# Side-chain replacements in a minibinder against RNA polymerase subunit beta

A helical surface that mixes leucines with glutamates, lysines and arginines poses a chemical problem: a binder must cover nonpolar groups while accommodating the charges beside them. The target here, a segment of the gammaproteobacterial DNA-directed RNA polymerase subunit beta, presented such a surface.

Target sequence: MQLKQAKKDLSEELQILEAGLFSRIRAVLVAGGVEAEKLDKLPRDRWLELGLTDEEKQNQLEQLAEQYDELKHEFEKKLEAKRRKITQGDDLAPGRAEDC

Starting minibinder, 81 residues: SEPEENSPETRELRAIIASFLKENPGDPEAVLDQIERLIEERGVSAKRVLRILPNILENAKEMPEFITNVLILFFRRILAD

Here is the predicted structure of the unmutated complex.
């Protein structure tokens, strides 16, 4: 498997999961008093920069931000695992399947 | 040309996965175990579940951390290839 294609496939999967996570972030922001129209006019990356005065909602927002970082970390781990798998196949010279 | 989202099969899958959330409060690993079994038993692709899952979780009443852990574990375990 080519690394470029693996990254593309993972990126598409990540985008779907990010949409789900940002739907939860949006719900917390709206519950915290941010107007939905304001969010629709902002890039999604800016949503996590909005502060909330409601302490409970701000804590929820901070938890979701940490989980977004975890999701991106999982993406990097999967990409590294796929890169290692491709490299490992080259290093082991698997054309010598005589061991079986 | 009807959207697959409204098909009886898709509606059934949403209801089933939503029940996994309610049956396993605070236990995202158990939810993922049930999703893996569903995929195997029904022959549903993991990618189809991926497209349904965020919408199911958006409507869920469970804690945001639990919901997001389900998404992260789905990415880690089920989309592992």
């Amino acid at each position: 498997m080519q690394l470029k294609q693996a990254k593309k496939d993972l990126s598409e999967e990540l985008q779907i999961l990010e949409a789900g996570l940002f739907s939860r972030i949006r719900a917390v922001l709206v519950a915290g008093g941010v107007e939905a129209e304001k969010l629709d006019k902002l890039p999604r990356d800016r949503w996590l920069e909005l502060g909330l005065t409601d302490e409970e909602k701000q804590n929820q927002l901070e938890q979701l931000a940490e989980q977004y970082d975890e999701l991106k970390h999982e993406f990097e781990k999967k990409l590294e695992a796929k890169r290692r798998k491709i490299t490992q196949g080259d290093d082991l010279a698997p054309g010598r399947a005589e061991d079986c | 040309s009807e959207p697959e989202e409204n098909s009886p099969e898709t509606r059934e899958l949403r209801a089933i996965i939503a029940s996994f959330l309610k049956e396993n409060p605070g236990d995202p690993e158990a939810v993922l175990d049930q999703i893996e079994r569903l995929i195997e038993e029904r022959g549903v692709s993991a990618k189809r579940v991926l497209r349904i899952l965020p919408n199911i979780l958006e409507n869920a009443k469970e804690m945001p951390e639990f919901i997001t852990n389900v998404l992260i574990l789905f990415f880690r375990r089920i989309l592992a290839d």

All structures and binding effects described here were computed, and none was measured. Each variant was compared with its parent, the best design up to that point, and its replacements were carried forward only where stated. Residues belong to the binder unless assigned to the target.

## Leucine 71 to arginine, aspartate 81 to glutamine

Leu71, in helix 4, lay against target Leu17, and the terminal Asp81 made a backbone hydrogen bond with target Lys82. Replacing both was predicted to be severely damaging. No reliable complex emerged. Placing a charge against leucine may have been costly, although the replacements were not separated.

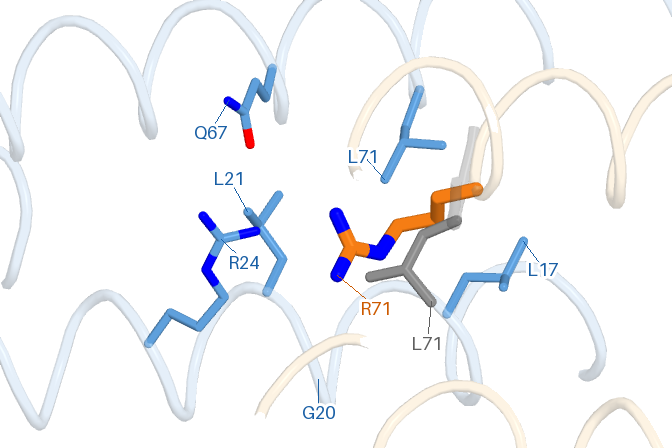
Leucine 71 to arginine, with the old side chain gray, the new one orange, and target residues including Leu17 and Leu21 blue. Throughout, dashed lines are the polar contacts of just the one model drawn; a bond that most other predictions lack is treated as absent in the text.

## Glutamate 58 to tyrosine, threonine 68 to tyrosine

Glu58, in helix 3, hydrogen-bonded to target Ser23 and made a backbone hydrogen bond with target Arg24. Thr68, in helix 4, touched target Leu21 and Gln67. The pair was predicted to be highly damaging, leaving the binder's placement uncertain. The bulky rings may have crowded the interface or disrupted its polar contacts.

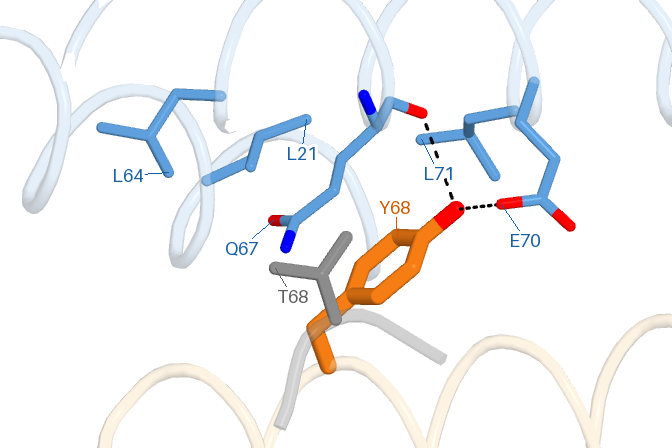
Threonine 68 to tyrosine, beside target Leu21, Leu64 and Gln67.

## Glutamate 4 to serine, leucine 13 to isoleucine, alanine 46 to phenylalanine, proline 54 to tyrosine

Pro54, in helix 3, rested on target Gly20, whereas Glu4 (loop), Leu13 (helix 1) and Ala46 (helix 3) had no persistent target contact. This combination was predicted to be advantageous and became the parent.

Tyr54 covered target Ala19 and Gly20, Phe46 grazed target Glu13, and Ser4 and Ile13 remained uninvolved. The binder also shifted: Lys47 moved its salt bridge from target Glu13 to Glu12, Pro64 reached target Arg24, and Ile72 reached target Leu21. Leu50 lost target Leu17, and Glu58 lost its backbone hydrogen bond with target Arg24. A ring plausibly filled the space over the small target residues, and removing proline may have steadied the helix, but no single replacement could be credited.

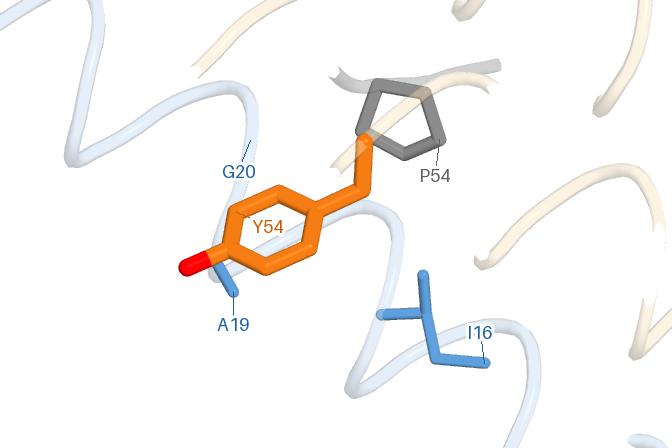
Proline 54 to tyrosine, near target Ile16, Ala19 and Gly20.

## Isoleucine 72 to glutamine

Ile72, in helix 4, sat among target Leu21, Gln67 and Leu71. Glutamine here was predicted to be strongly damaging. The variant had no dependable binding mode, probably because an amide loses its hydration between leucines with little compensation.

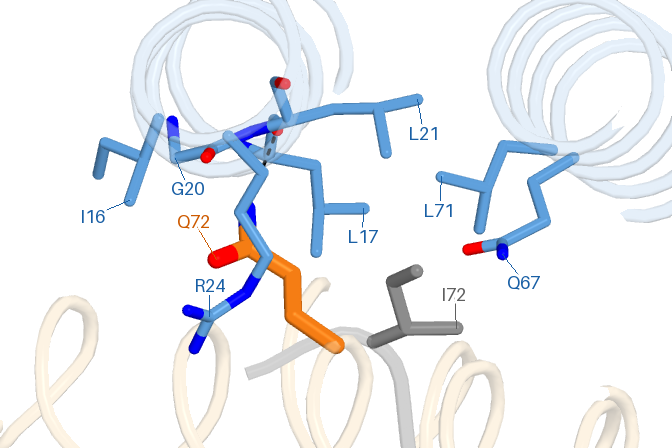
Isoleucine 72 to glutamine, with target Leu21, Gln67 and Leu71.

## Arginine 76 to tyrosine

From helix 4, Arg76 formed salt bridges with target Glu70 and Glu74 and touched target Leu71. Its replacement was predicted to be severely damaging. Tyrosine lay against target Leu71 and Glu74, and Leu57 gained contact with target Arg24, but the salt bridges disappeared. Packing apparently could not substitute for charge pairing at this acidic patch.

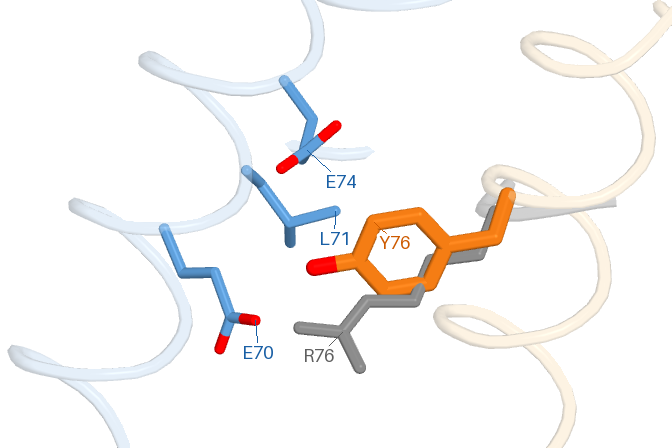
Arginine 76 to tyrosine, beside target Glu70, Leu71 and Glu74.

## Glutamate 62 to glycine, aspartate 81 to glutamine

The loop residue Glu62 had no lasting target contact, and Asp81 now only brushed target Lys78. These replacements were predicted to be advantageous, and both were carried forward. The contacts were essentially unchanged and did not explain the gain. Because Gln81 was accepted here, Arg71 seemed the likelier liability in the first variant, although the parents differed.

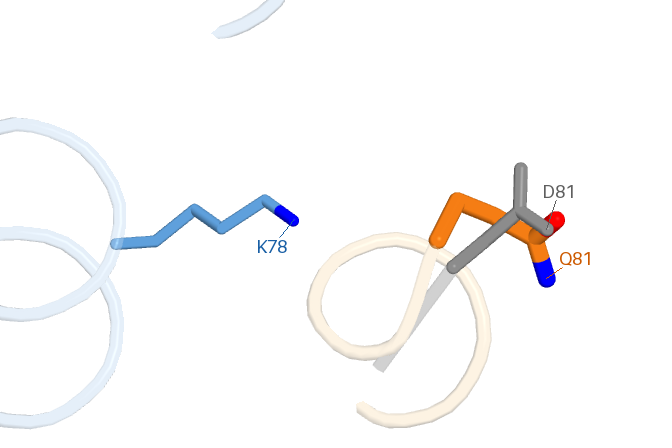
Aspartate 81 to glutamine, near target Lys78.

## Tyrosine 54 to phenylalanine, glutamate 58 to arginine

Tyr54 covered target Ala19 and Gly20, while Glu58 hydrogen-bonded to target Ser23. Changing them together was predicted to be highly damaging, and no convincing complex formed. Arg58 might have been repelled by target Arg24, though loss of the tyrosine hydroxyl could also have contributed.

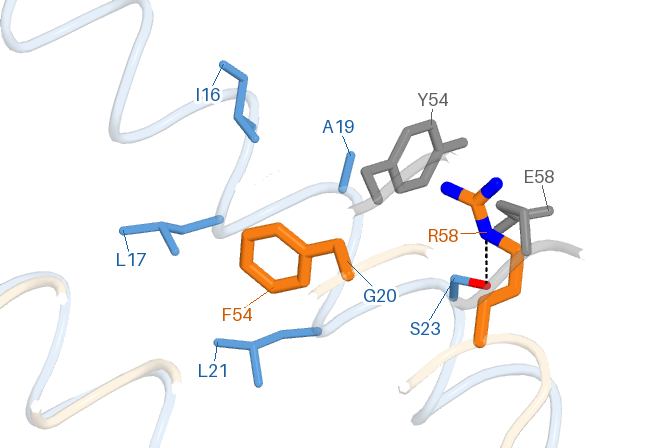
Tyrosine 54 to phenylalanine and glutamate 58 to arginine, with target Ala19, Gly20 and Ser23.

## Lysine 47 to tyrosine, tyrosine 54 to phenylalanine

Lys47, in helix 3, paired with target Glu12 and lay along target Glu13 and Ile16; Tyr54 rested on target Ala19 and Gly20. The predicted effect was strongly damaging. The binder could not be placed reliably, perhaps because the salt bridge was removed, but neither replacement was isolated.

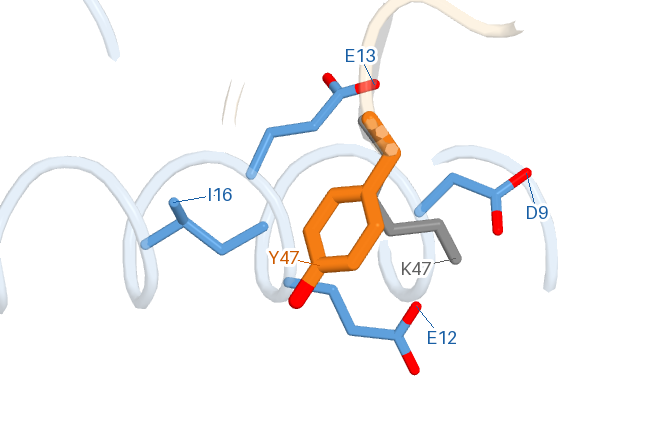
Lysine 47 to tyrosine, overlaid on the parent's pose beside target Glu12, Glu13 and Ile16.

## Leucine 79 to lysine

Near the end of helix 4, Leu79 touched target Glu74, Phe75 and Lys78, making a backbone hydrogen bond with the last. Lysine was predicted to be severely damaging and left the complex unresolved. It would probably have brought positive charge into a nonpolar contact next to target Lys78.

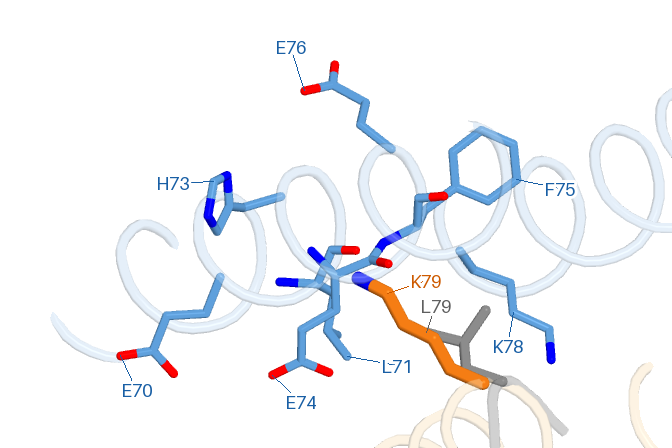
Leucine 79 to lysine, overlaid on the parent's pose near target Glu74, Phe75 and Lys78.

## Glutamate 65 to tyrosine

Early in helix 4, Glu65 formed a salt bridge with target Arg24. This replacement was predicted to be highly damaging. No trustworthy arrangement was found, suggesting that a large neutral ring could not stand in for the carboxylate.

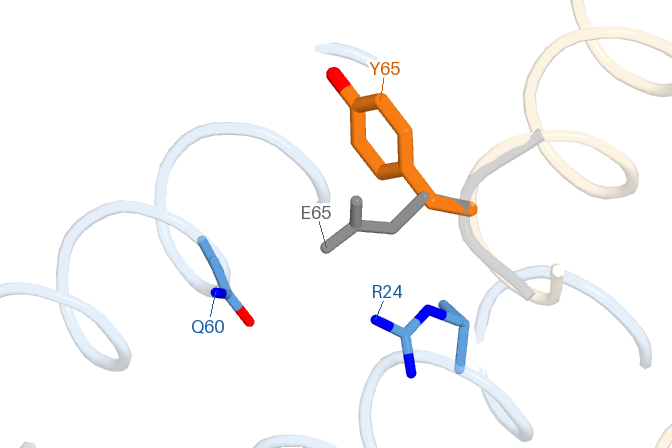
Glutamate 65 to tyrosine, overlaid on the parent's pose with target Arg24 and Gln60.

## Phenylalanine 75 to lysine

The binder's Phe75, in helix 4, nestled against target Glu13, Leu14 and Leu17. Introducing lysine was predicted to be strongly damaging, and the binding geometry became uncertain. Burying a charge beside the leucines likely outweighed any attraction to the glutamate.

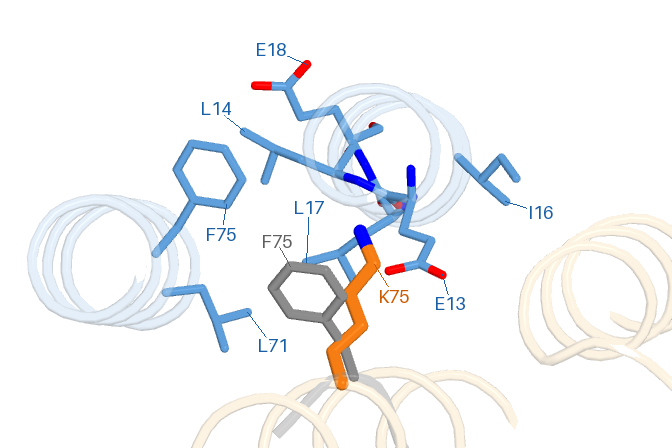
Phenylalanine 75 to lysine, overlaid on the parent's pose among target Glu13, Leu14 and Leu17.

## Leucine 50 to threonine, tyrosine 54 to histidine, isoleucine 72 to leucine, leucine 79 to aspartate

Leu50, in helix 3, touched target Glu13 and Ile16, and Tyr54 covered target Ala19 and Gly20. Ile72 met target Leu21, Gln67 and Leu71, while Leu79 met target Glu74, Phe75 and Lys78. The set was predicted to be severely damaging and yielded no credible complex. Increased polarity at several packing positions was a plausible cause; the conservative Leu72 could not be judged separately.

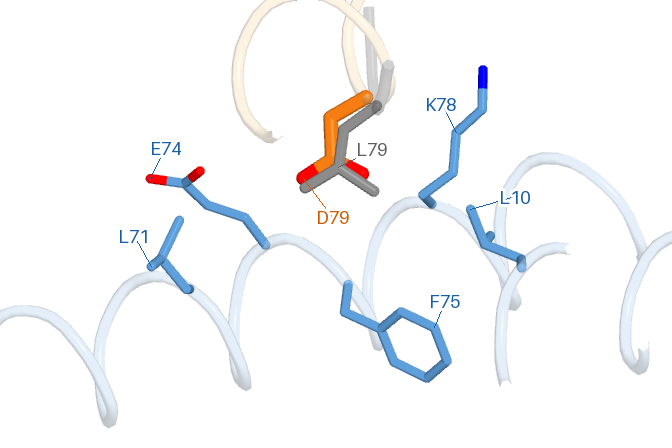
Leucine 79 to aspartate, overlaid on the parent's pose near target Glu74, Phe75 and Lys78.

## Proline 3 to glutamate, glutamate 36 to aspartate, isoleucine 67 to leucine, alanine 80 to glutamine

Ala80, in helix 4, grazed target Lys78, whereas Pro3 (loop), Glu36 (helix 2) and Ile67 (helix 4) made no sustained target contact. Together the replacements were predicted to be highly damaging. None of the new residues consistently engaged the target, so the contacts did not account for the loss.

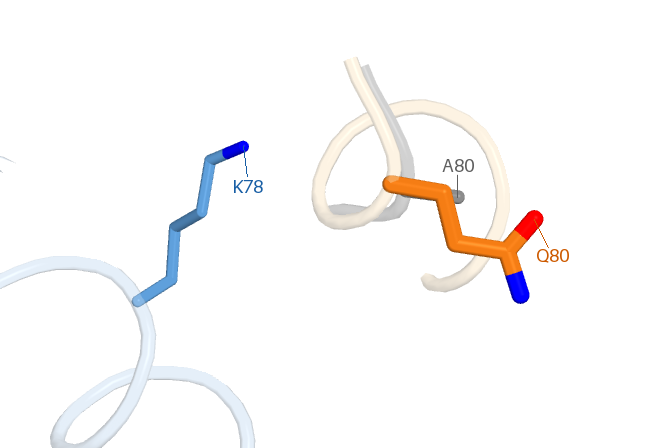
Alanine 80 to glutamine, beside target Lys78.

## Arginine 51 to tyrosine, tyrosine 54 to leucine, isoleucine 72 to glycine, glutamine 81 to tryptophan

In helix 3, Arg51 leaned on target Ile16, and Tyr54 on target Ala19 and Gly20. Ile72 contacted target Leu21, Gln67 and Leu71, and Gln81 skimmed target Lys78. This combination was predicted to be strongly damaging, with no well-defined complex. Glycine could have left a cavity and weakened helix 4, though the other replacements may have shared responsibility.

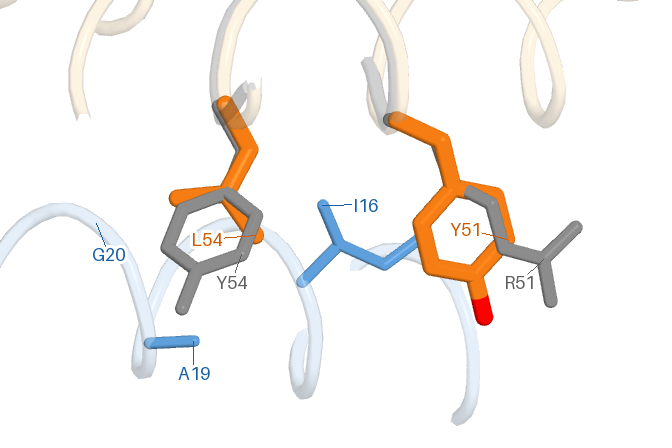
Tyrosine 54 to leucine and arginine 51 to tyrosine, overlaid on the parent's pose with target Ile16, Ala19 and Gly20.

## Leucine 71 to methionine

The binder's Leu71 still rested on target Leu17. Methionine was predicted to be advantageous, and this variant became the parent. Met71 kept the same partner, so its flexible, unbranched side chain may simply have fitted better while remaining nonpolar.

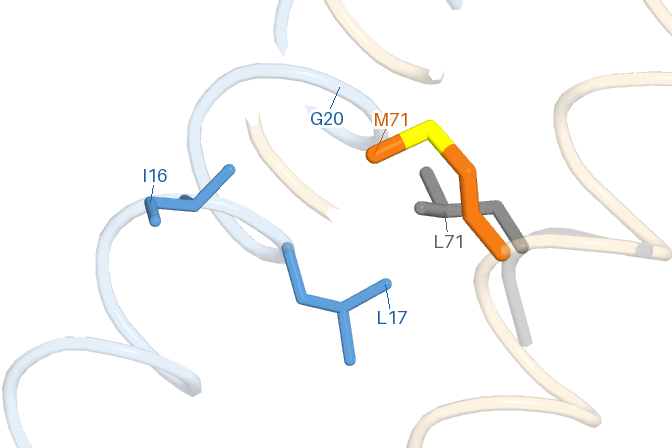
Leucine 71 to methionine, near target Ile16, Leu17 and Gly20.

## Tyrosine 54 to phenylalanine, phenylalanine 75 to methionine

Tyr54 lay over target Ala19 and Gly20, and Phe75 against target Glu13, Leu14 and Leu17. The pair was predicted to be damaging, though less so than the earlier losses. The new residues preserved those contacts, Met75 also reached target Leu71, and Phe46 settled against target Glu13. Broader contact thus brought no benefit; the hydroxyl at position 54, the rigid ring at 75, or both may have mattered.

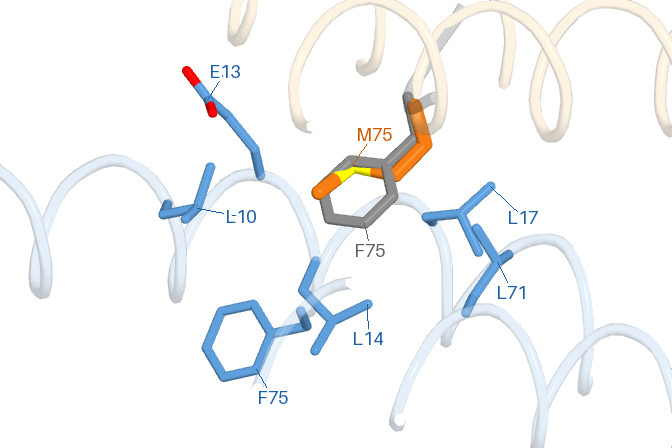
Phenylalanine 75 to methionine, among target Glu13, Leu14, Leu17 and Leu71.

## Arginine 51 to lysine, leucine 57 to phenylalanine, glutamate 65 to alanine, isoleucine 72 to arginine

Arg51 and Leu57, in helix 3, touched target Ile16 and Gly20, respectively. Glu65 paired with target Arg24, and Ile72 adjoined target Leu21, Gln67 and Leu71. These replacements were predicted to be severely damaging. No reliable placement remained, possibly because a salt bridge was removed while a charge was introduced between leucines.

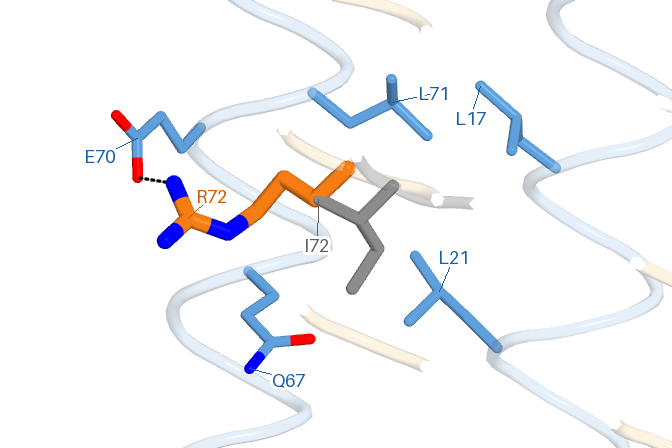
Isoleucine 72 to arginine, with target Leu21, Gln67 and Leu71.

## The final design

The best design was the leucine 71 to methionine variant, predicted to be far better than the start. It also inherited Ser4, Ile13, Phe46, Tyr54, Gly62 and Gln81, and its interface was modelled with confidence.

Final sequence: SEPSENSPETREIRAIIASFLKENPGDPEAVLDQIERLIEERGVSFKRVLRILYNILENAKGMPEFITNVMILFFRRILAQ

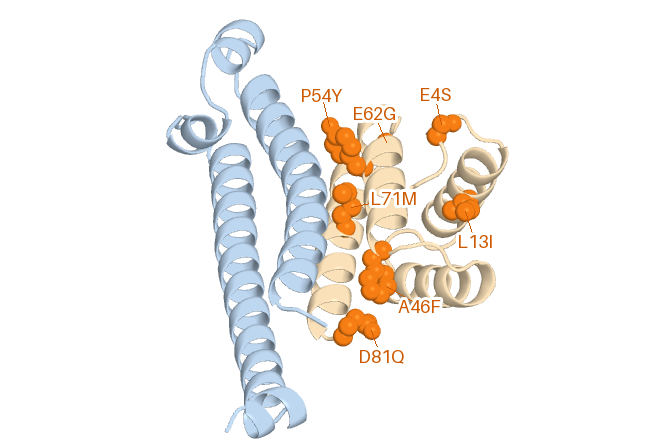
The whole final complex, with the target pale blue, the binder pale orange, and side chains that differ from the start as orange spheres.

## What the predictions favored

Helices 3 and 4 carried the interface. On helix 4, the predictions favored nonpolar side chains: Met71 against target Leu17, Ile72 between target Leu21 and Leu71, Phe75 against target Leu14 and Leu17, and Leu79 beside target Leu10 and Phe75. On helix 3, Leu50 and Arg51 covered target Ile16, and Tyr54 lay over target Ala19 and Gly20, although none of these was varied alone.

Around this core, the favored design matched charges: Arg76 with target Glu70 and Glu74, Glu65 with target Arg24, and Lys47 with target Glu12. Glu58 added a hydrogen bond to target Ser23.

The single replacements argued most clearly against polar or charged side chains at positions 72, 75 and 79, and against trading the charges at 65 and 76 for aromatic rings. The predictions favored refining nonpolar shape, as with Met71, while keeping the surrounding salt bridges intact.